Scientist: The target is 8-oxo-dGTP diphosphatase from Prolixibacteraceae: MIEVSCAIILKDSQILAVQRGPESSHPWKWEFPGGKIHTDETAAQCIIREIEEELQIRIEVQKQLESIEFDYGSKLIRLIPFICKIASGDIILTEHVAKYWFSFGQWQAIDWSGADYELILKNEESIRMETRLE

The starting antibody Fv, with its heavy (HC) and light (LC) chains each numbered sequentially, is: VH: EVQLVESGGGLVQPGGSLRLSCAASGFTLSKKAIHWVRQAPGKGLEWVASINTKYDITSYADSVKGRFTISADTSKNTAYLQMNSLRAEDTAVYYCARFGYAVVDDNGQRFTSPYWGQGTLVTVSS VL: DIQMTQSPSSLSASVGDRVTITCRASQSIGNYLAWYQQKPGKAPKLLIYSGSYLQSGVPSRFSGSRSGTDFTLTISSLQPEDFATYYCQQYYSGPKYTFGQGTKVEIK

A model of the two together, with the target as the first chain:
């Protein structure tokens, strides 16, 4: 099983989605940014590193939400989500092709990767609450 | 500065094997897909294979599937194309390339710069 | 796989002519199409991306447009340095980026 962290980045009561590029395993699908956890790091350390690499910003981790397990057929992953806020920087995409700030009520209109869709379903009420506390 | 340098081309008999190398500098192979594109004499560009180590993806054109294998050694920042069961129609200049794509972010809309190597000639004489 | 059908395969033109090259995708690819110029012995050079945007340093006489799955590269007034072979490339369905077969633009 592969462990993956992802960031649910909140700003102005909106959430960041990023679009996978044409060279990825699920081209053009939308996801929360993140990556594989290395053997020497925690899931929270991983997401800070991945966001700096992928978006060139610094984030602060606020809270961990419920993880999911997702079967891609060839691989079983555990997706570990964190509520985050931007500490500094402008988003510069190094691996994704687009970004979109969405209001949570419209989340189902986004063409999510399968794992991210299931993650939202599992955490729907928690994510909704976090956007209202913003 | 981003550079891609191909090597390993040469003359080989039909049915033979050859391994091409693509040494990358100015970026890390684990960040971008590397592609092989070939061009037979007097002909157009034909995409051959790609590798993306971030997603553990390899992909091949139908014309080479089963005969060619793309790989990468991230410690050497080098991609490879192992070519087996070579045929006369595999004769071409082989380019390694990093392709561009459009990105929209806080810097606006831009295209990530593509880079091509100089090419290495593979001749399969019958 | 997405097929890119490029036409014409070659054309002859004079300096100053308007030149139009067409590329048709076998399915919808949105605007995920690039145009490249290749001169003999050189690697291809990017001219147009996303169907219609000029790459930095490319002269404004080059333009691209799209109608459905048909993409057009236009050179409004052909210059001596524009005699080359032109390729379209789709980058919608990665990682397999297919090219058109090329259009050779020759001096008349």
């Amino acid at each position: 099983m592969i462990e993956v962290s992802c960031a649910i980045i909140l700003k102005d009561s909106q959430i960041l989605a990023v679009q996978r590029g044409p060279e990825s395993s699920h081209p053009w699908k939308w996801e929360f940014p993140g990556g594989k956890i290395h053997t020497d790091e925690t899931a929270a350390q991983c997401i800070i590193r991945e966001i700096e690499e992928e978006l060139q910003i610094r984030i602060e981790v606020q809270k961990q939400l419920e993880s999911i397990e997702f079967d891609y057929g060839s691989k079983l992953i555990r997706l570990i989500p964190f509520i985050c806020k931007i500490a500094s920087g402008d988003i510069i995409l190094t691996e994704h092709v687009a970004k979109y700030w969405f209001s949570f009520g419209q989340w189902q209109a986004i063409d999510w990767s399968g794992a991210d869709y299931e993650l939202i379903l599992k955490n729907e009420e928690s994510i909704r609450m976090e956007t209202r506390l913003e | 500065e981003v550079q891609l340098v191909e090597s390993g081309g040469g003359l080989v008999q039909p049915g033979g094997s050859l391994r091409l190398s693509c040494a990358a500098s100015g970026f890390t192979l684990s960040k971008k897909a590397i592609h092989w594109v070939r061009q037979a004499p007097g002909k157009g560009l034909e995409w051959v294979a790609s590798i993306n180590t971030k997603y553990d993806i390899t992909s091949y054109a139908d014309s080479v599937k089963g005969r060619f294998t793309i790989s990468a050694d991230t410690s050497k920042n080098t991609a490879y194309l192992q070519m087996n069961s070579l045929r006369a129609e595999d004769t071409a200049v082989y380019y390694c390339a990093r392709f561009g794509y459009a990105v929209v972010d806080d810097n606006g809309q831009r295209f990530t710069s593509p880079y091509w190597g100089q090419g290495t000639l593979v001749t399969v004489s019958s | 796989d997405i097929q890119m059908t490029q036409s014409p395969s070659s054309l002859s033109a004079s300096v100053g002519d308007r030149v139009t090259i067409t590329c048709r995708a076998s399915q919808s690819i949105g605007n995920y199409l690039a145009w490249y110029q290749q001169k003999p012995g050189k690697a291809p050079k990017l001219l147009i991306y996303s169907g219609s945007y000029l790459q930095s340093g490319v002269p404004s006489r080059f333009s691209g447009s799209r109608s459905g799955t048909d993409f057009t590269l236009t050179i409004s007034s052909l210059q001596p340095e524009d005699f080359a072979t032109y390729y379209c490339q789709q980058y919608y369905s990665g990682p397999k980026y297919t090219f058109g077969q090329g259009t050779k633009v020759e001096i008349k």

Colleague: Every structure and every effect on binding here is computed, and none is measured.

Scientist: With tyrosine in place of LC Pro95, does binding go up, down or stay flat?

Colleague: Up, in the prediction. The proline in CDR-L3 only grazes the target's Pro22. Tyrosine lies against the target's Ser24, Ser25 and Pro27 and hydrogen-bonds to the Ser24 backbone. Its longer reach into this loop probably outweighs LC Tyr97 losing touch with Pro22. This mutant becomes the template.

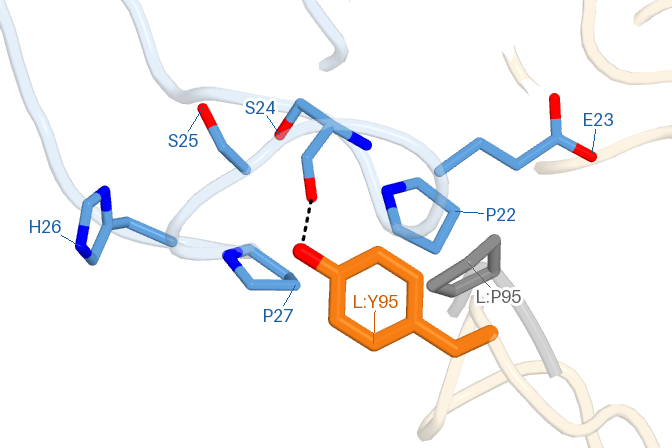
Tyrosine in place of LC Pro95 beside target residues Pro22 to Pro27, with the old side chain gray, the new one orange and the target blue. Dashes in these pictures mark polar contacts in a single prediction; a bond that most other predictions lack is treated as absent in the text.

Scientist: Could aspartate in place of LC Gly94 cost the binder some grip?

Colleague: Yes, the predicted grip loosens greatly, and no reliable pose emerges. The glycine makes a backbone-to-backbone hydrogen bond with the target's Pro22. Such a close approach may leave little room for a charged side chain. The template stays.

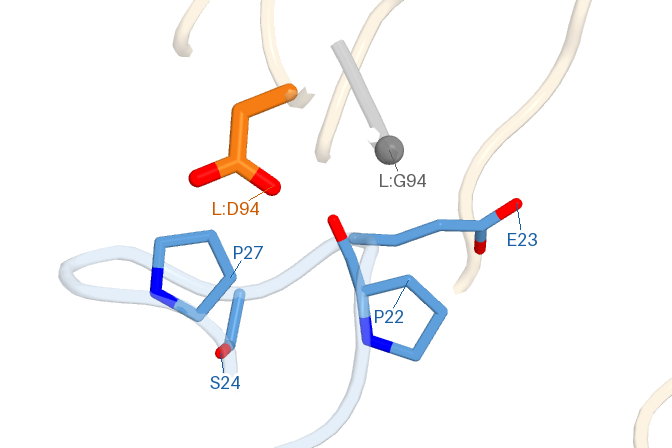
Aspartate in place of LC Gly94, overlaid on the template's pose near target Pro22, Glu23, Ser24 and Pro27.

Scientist: Does it hurt or help to put glycine in place of HC Tyr55, threonine in place of HC Asn107 and glutamate in place of LC Tyr92?

Colleague: It is predicted to hurt badly. In the template, HC Tyr55 rests on the target's Ser24 and Ser25, HC Asn107 on its Ile92, and LC Tyr92 on its Trp28, adding a backbone hydrogen bond there. The mutant has no dependable pose. Removing two aromatic rings may be costly, but the blame cannot be divided.

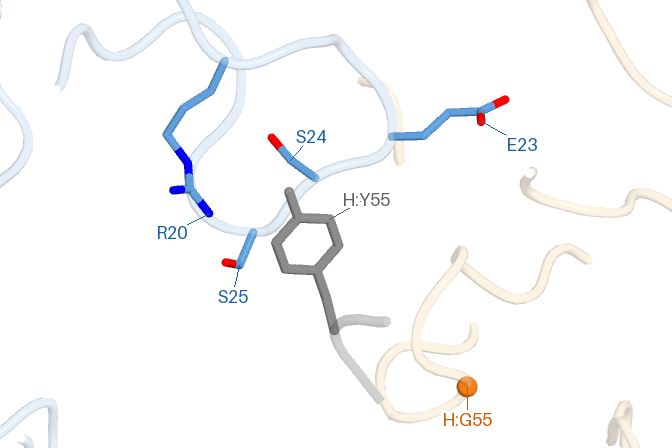
Glycine in place of HC Tyr55, overlaid on the template's pose near target Arg20, Glu23, Ser24 and Ser25.

Scientist: How does leucine in place of LC Tyr32 alter the interaction?

Colleague: It leaves the modelled interaction about the same. Both side chains sit against the target's Trp28, which suggests that a nonpolar surface is enough at this CDR-L1 position. With no clear gain, the template keeps tyrosine.

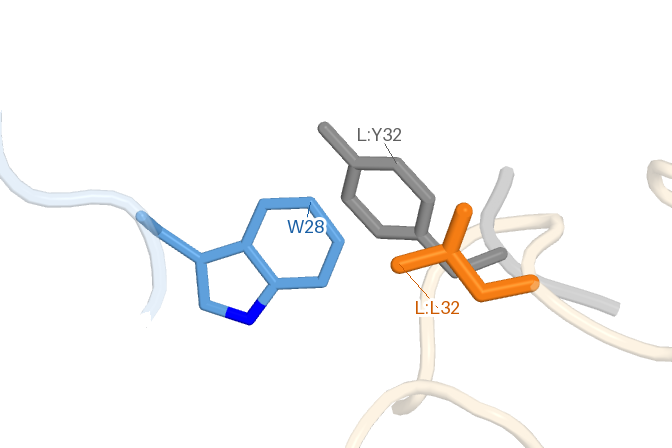
Leucine in place of LC Tyr32, next to target Trp28.

Scientist: Could glycine in place of HC Asp105 boost binding?

Colleague: No, it is expected to reduce binding sharply. This CDR-H3 aspartate nestles against the target's Ile92 and Leu93 and hydrogen-bonds to the Leu93 backbone. The mutant cannot be placed with confidence. Glycine offers no side chain for packing and may also make the loop too flexible.

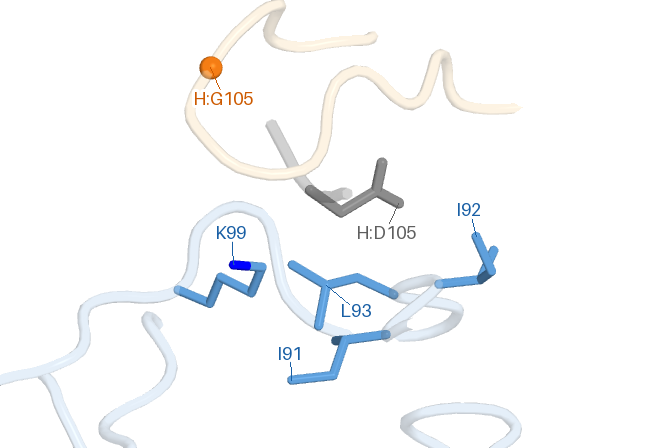
Glycine in place of HC Asp105, overlaid on the template's pose near target Ile91, Ile92, Leu93 and Lys99.

Scientist: What is the impact of arginine in place of HC Lys54, threonine in place of HC Tyr55 and methionine in place of HC Arg110?

Colleague: Strongly negative, by the prediction, with no trustworthy pose. In the template, HC Lys54 forms a salt bridge with the target's Glu95, HC Tyr55 covers Ser24 and Ser25, and HC Arg110 hydrogen-bonds to the Leu93 backbone. Arginine preserves the lysine's charge, but threonine has no ring and methionine lacks arginine's donors. Any of the three could contribute.

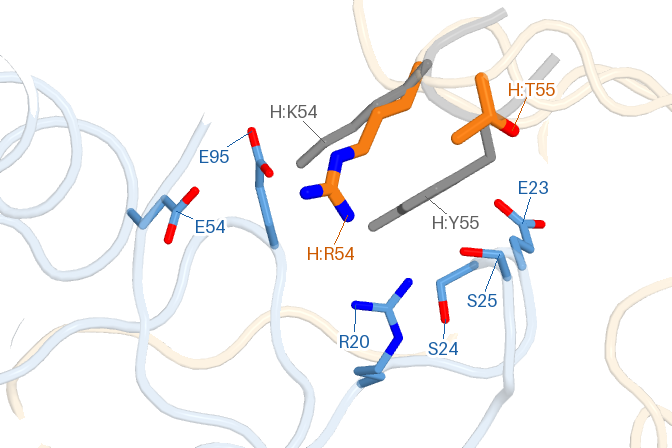
Arginine and threonine in place of HC Lys54 and Tyr55, overlaid on the template's pose near target Arg20, Glu23 to Ser25, Glu54 and Glu95.

Scientist: Up, down or flat for tryptophan in place of HC Phe99, serine in place of HC Val103 and phenylalanine in place of HC Asp106?

Colleague: Far down, as computed. HC Phe99 only brushes the target's Glu23, whereas HC Val103 makes hydrophobic contact with Leu93 and Val97. HC Asp106 hydrogen-bonds to the target's Ile91 backbone and pairs with its Lys99. With all three changed the pose is uncertain, and this mutant alone cannot single out a cause.

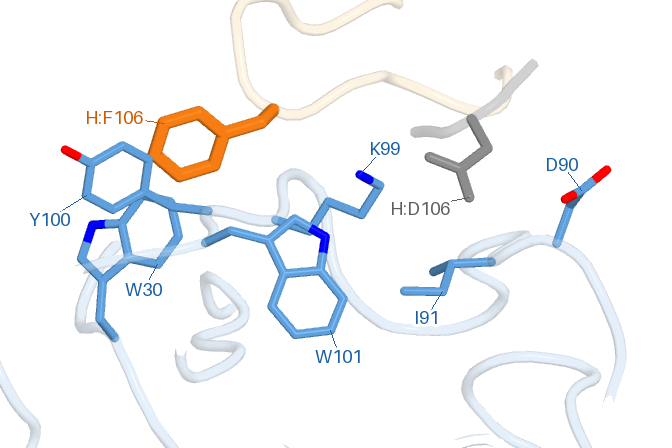
Phenylalanine in place of HC Asp106, overlaid on the template's pose near target Trp30, Asp90, Ile91 and Lys99 to Trp101.

Scientist: Could threonine in place of HC Tyr55, by itself, weaken the grip?

Colleague: Yes, the modelled grip loosens. Threonine makes no lasting contact, apparently being too short to reach the target's Ser24 and Ser25. A new contact between HC Tyr101 and the target's Glu23 does not compensate. The loss is smaller than in the triple mutant containing this substitution, so the changes at HC 54 or 110 probably added to that one.

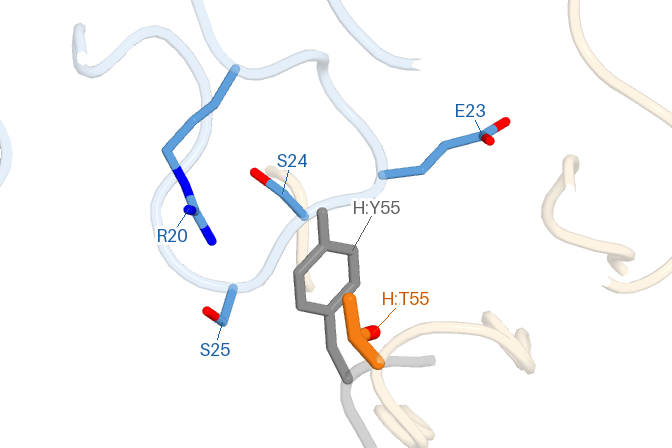
Threonine in place of HC Tyr55, near target Arg20, Glu23, Ser24 and Ser25.

Scientist: Does threonine in place of HC Asn52 help or hurt?

Colleague: It hurts predicted binding a great deal. The CDR-H2 asparagine hydrogen-bonds to the backbone of the target's Glu23, which threonine hardly reaches. HC Lys31 gains salt bridges to the target's Glu50 and Glu54 without rescuing the mutant. The amide's length and geometry seem to matter more than polarity alone.

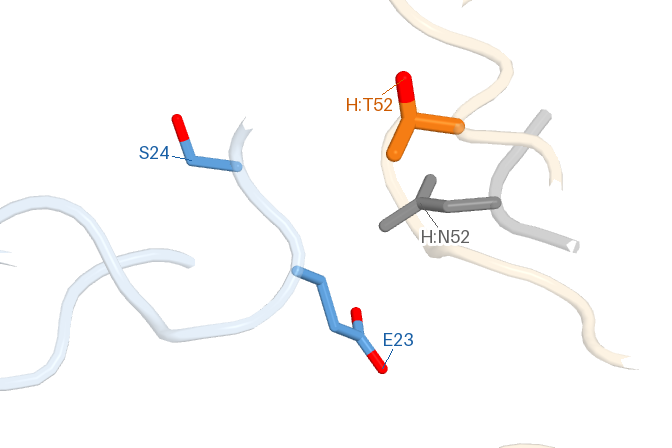
Threonine in place of HC Asn52, beside target Glu23 and Ser24.

Scientist: What does phenylalanine in place of HC Arg110 do to the interaction?

Colleague: The computed interaction is greatly diminished, and no convincing pose remains. Arginine hydrogen-bonds to the backbone of the target's Leu93, which a phenyl ring cannot do. The position likely needs a long donor, a reading that also fits the mutant with methionine there.

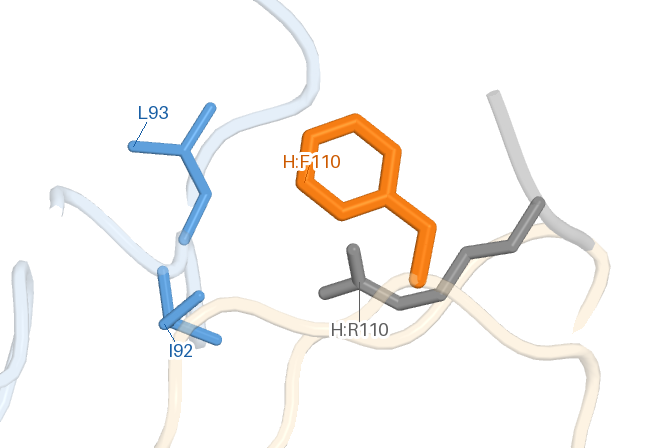
Phenylalanine in place of HC Arg110, overlaid on the template's pose near target Ile92 and Leu93.

Scientist: Could binding rise with isoleucine in place of HC Asp56, tryptophan in place of LC Tyr92 and alanine in place of LC Tyr95?

Colleague: No, it is predicted to fall. HC 56 only skims the target before and after, and LC Trp92 retains both the packing and the backbone hydrogen bond with the target's Trp28. LC Ala95 gives up the tyrosine's contacts with Ser24, Ser25 and Pro27, a plausible cause, though it is not isolated. Elsewhere, HC Asn107 leaves the target's Ile92, and HC Lys31 gains a salt bridge to Glu50.

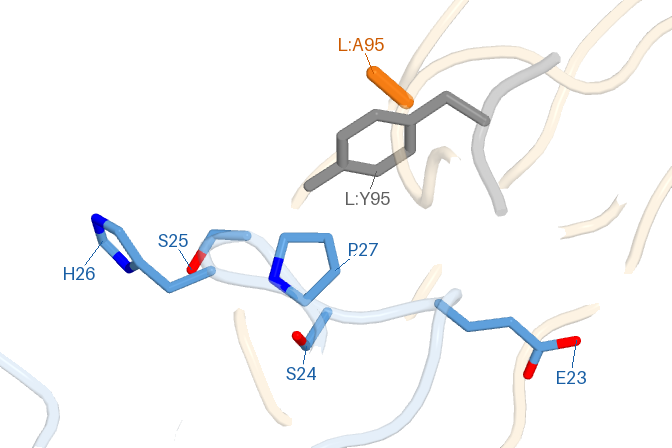
Alanine in place of LC Tyr95, beside target residues Glu23 to Pro27.

Scientist: How would you describe the impact of valine in place of HC Asp106?

Colleague: Very negative in the model, which finds no secure pose. Valine could in principle keep the backbone-to-backbone bond with the target's Ile91, but it cannot supply the carboxylate for the salt bridge to Lys99. That pairing seems worth having even with the target's like-charged Asp90 nearby.

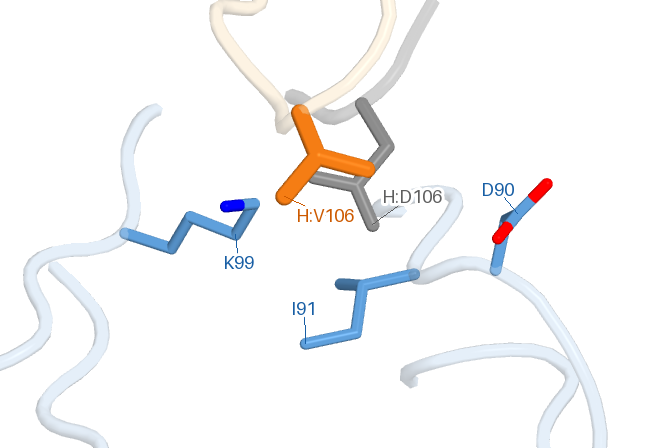
Valine in place of HC Asp106, overlaid on the template's pose near target Asp90, Ile91 and Lys99.

Scientist: Which way does binding move with glutamate in place of both HC Asp105 and HC Asn107, and threonine in place of LC Tyr92?

Colleague: Steeply down, the prediction says, with the pose unresolved. The two HC residues normally fit against the target's Ile92, with Asp105 also bonding to the Leu93 backbone. Glutamates add length and net negative charge, which may upset that fit, while LC Thr92 has no ring to lay on the target's Trp28. These effects cannot be separated.

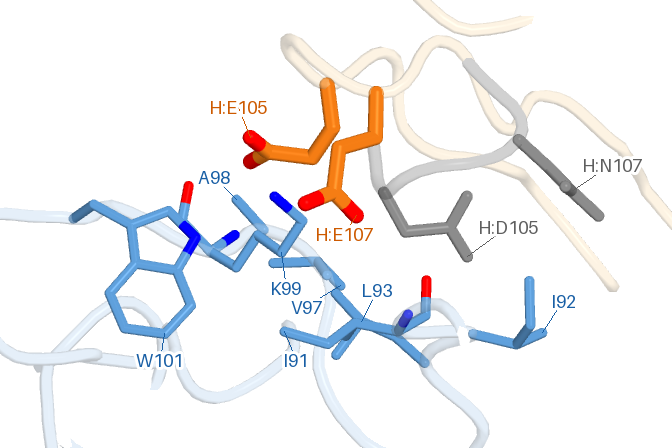
Glutamates in place of HC Asp105 and Asn107, overlaid on the template's pose near target Ile91 to Leu93, Val97 to Lys99 and Trp101.

Scientist: Could phenylalanine in place of HC Asp106, on its own, cost any grip?

Colleague: Yes, much of the predicted grip goes, along with any credible pose. Like valine, phenylalanine cannot pair with the target's Lys99 or offer a side-chain hydrogen bond at Ile91. Small and large hydrophobes both do poorly, pointing to lost polar chemistry more than size. This substitution could by itself account for the earlier triple mutant containing it.

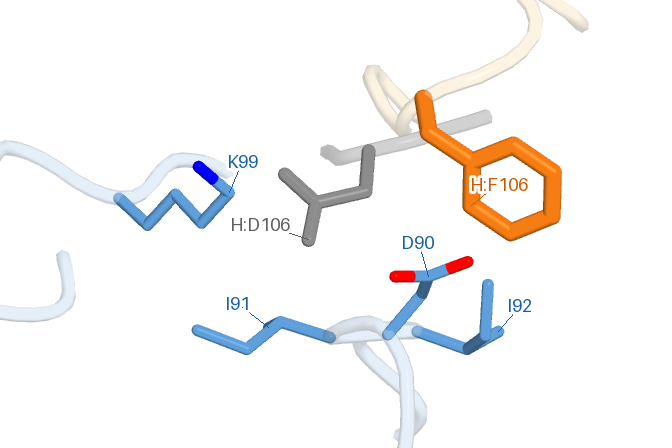
Phenylalanine in place of HC Asp106, overlaid on the template's pose near target Asp90, Ile91, Ile92 and Lys99.

Scientist: Does it hurt or help to have leucine in place of LC Tyr95, proline in place of LC Lys96 and phenylalanine in place of LC Tyr97?

Colleague: It helps predicted binding, and this mutant becomes the template. LC Leu95 trades the tyrosine's contacts for packing against the target's Glu23. LC Phe97 drops a hydrogen bond to Glu23 but lies against both it and Pro22. LC 96 makes no steady contact either way, though proline may stiffen the loop. HC Ala33 loses its backbone bond to Glu23, and HC Lys31 gains a salt bridge to the target's Glu50 while nearing the like-charged Arg49. Snugger nonpolar packing may explain the gain, but the credit belongs to the set.

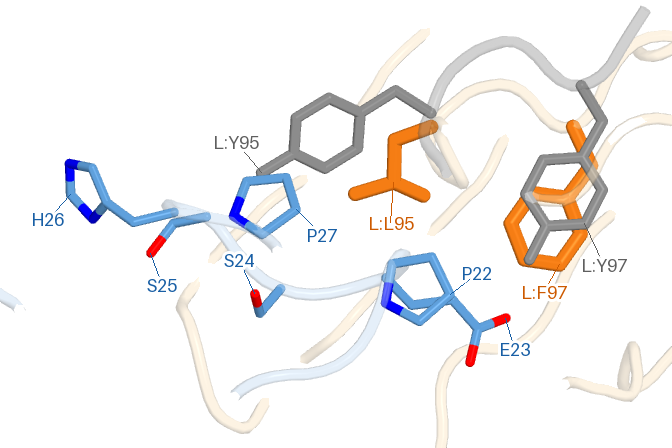
Leucine and phenylalanine in place of LC Tyr95 and Tyr97, beside target residues Pro22 to Pro27.

Scientist: How is the interaction altered by arginine in place of both HC Asn52 and HC Lys54, with tyrosine in place of LC Leu95?

Colleague: It is heavily diminished in the prediction, so the template stands. HC Arg52 swaps the hydrogen bond to the target's Glu23 backbone for a salt bridge to Glu95. HC Arg54 keeps the bridges to Glu54 and Glu95 and adds Glu50, which HC Lys31 loses. LC Tyr95 touches Glu23 and bonds to its backbone. The new contacts do not explain the drop. Losing the asparagine's bond might, as with threonine there, but that is an inference.

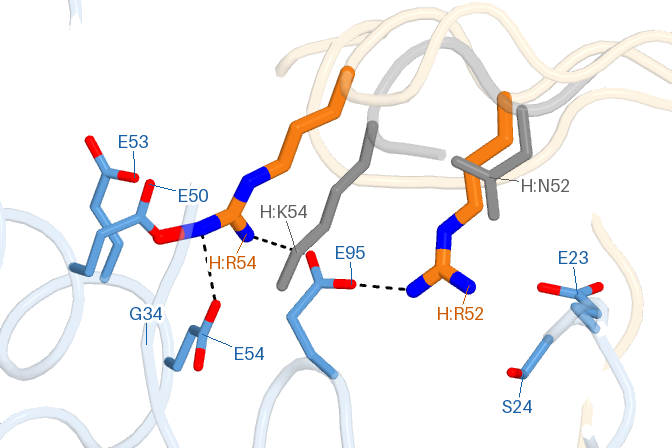
Arginines in place of HC Asn52 and Lys54, with the template overlaid on the new pose near target Glu23, Ser24, Gly34, Glu50, Glu53, Glu54 and Glu95.

Scientist: Which design is best overall?

Colleague: The template with LC Leu95, Pro96 and Phe97. It is predicted to bind far better than the starting antibody, with a confidently modelled interface. Its sequence is: VH: EVQLVESGGGLVQPGGSLRLSCAASGFTLSKKAIHWVRQAPGKGLEWVASINTKYDITSYADSVKGRFTISADTSKNTAYLQMNSLRAEDTAVYYCARFGYAVVDDNGQRFTSPYWGQGTLVTVSS VL: DIQMTQSPSSLSASVGDRVTITCRASQSIGNYLAWYQQKPGKAPKLLIYSGSYLQSGVPSRFSGSRSGTDFTLTISSLQPEDFATYYCQQYYSGLPFTFGQGTKVEIK

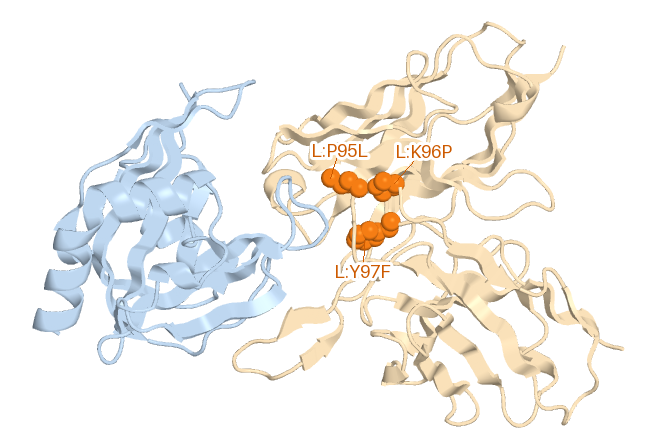
The whole final complex, with the target pale blue, the binder pale orange and side chains that differ from the start as orange spheres.

Scientist: What does this target want from a binder?

Colleague: Along the target's Ile91 to Lys99, the predictions favor leaving CDR-H3's polar anchors intact: aspartates at HC 105 and 106, and arginine at HC 110. Around the target's Pro22 to Ser25, they favor asparagine at HC 52, a large ring at HC 55, glycine at LC 94 and the leucine, proline and phenylalanine combination at LC 95 to 97.

The target's Trp28 is modelled against an aromatic at LC 92 and accepts tyrosine or leucine at LC 32. Lysines at HC 31 and 54 face its acidic patch of Glu50, Glu53, Glu54 and Glu95, though extra salt bridges there do not guarantee a gain. The predictions argue against replacing the polar anchors with hydrophobes or glycine, shortening side chains that reach the serine loop, and crowding the backbone contact at the target's Pro22.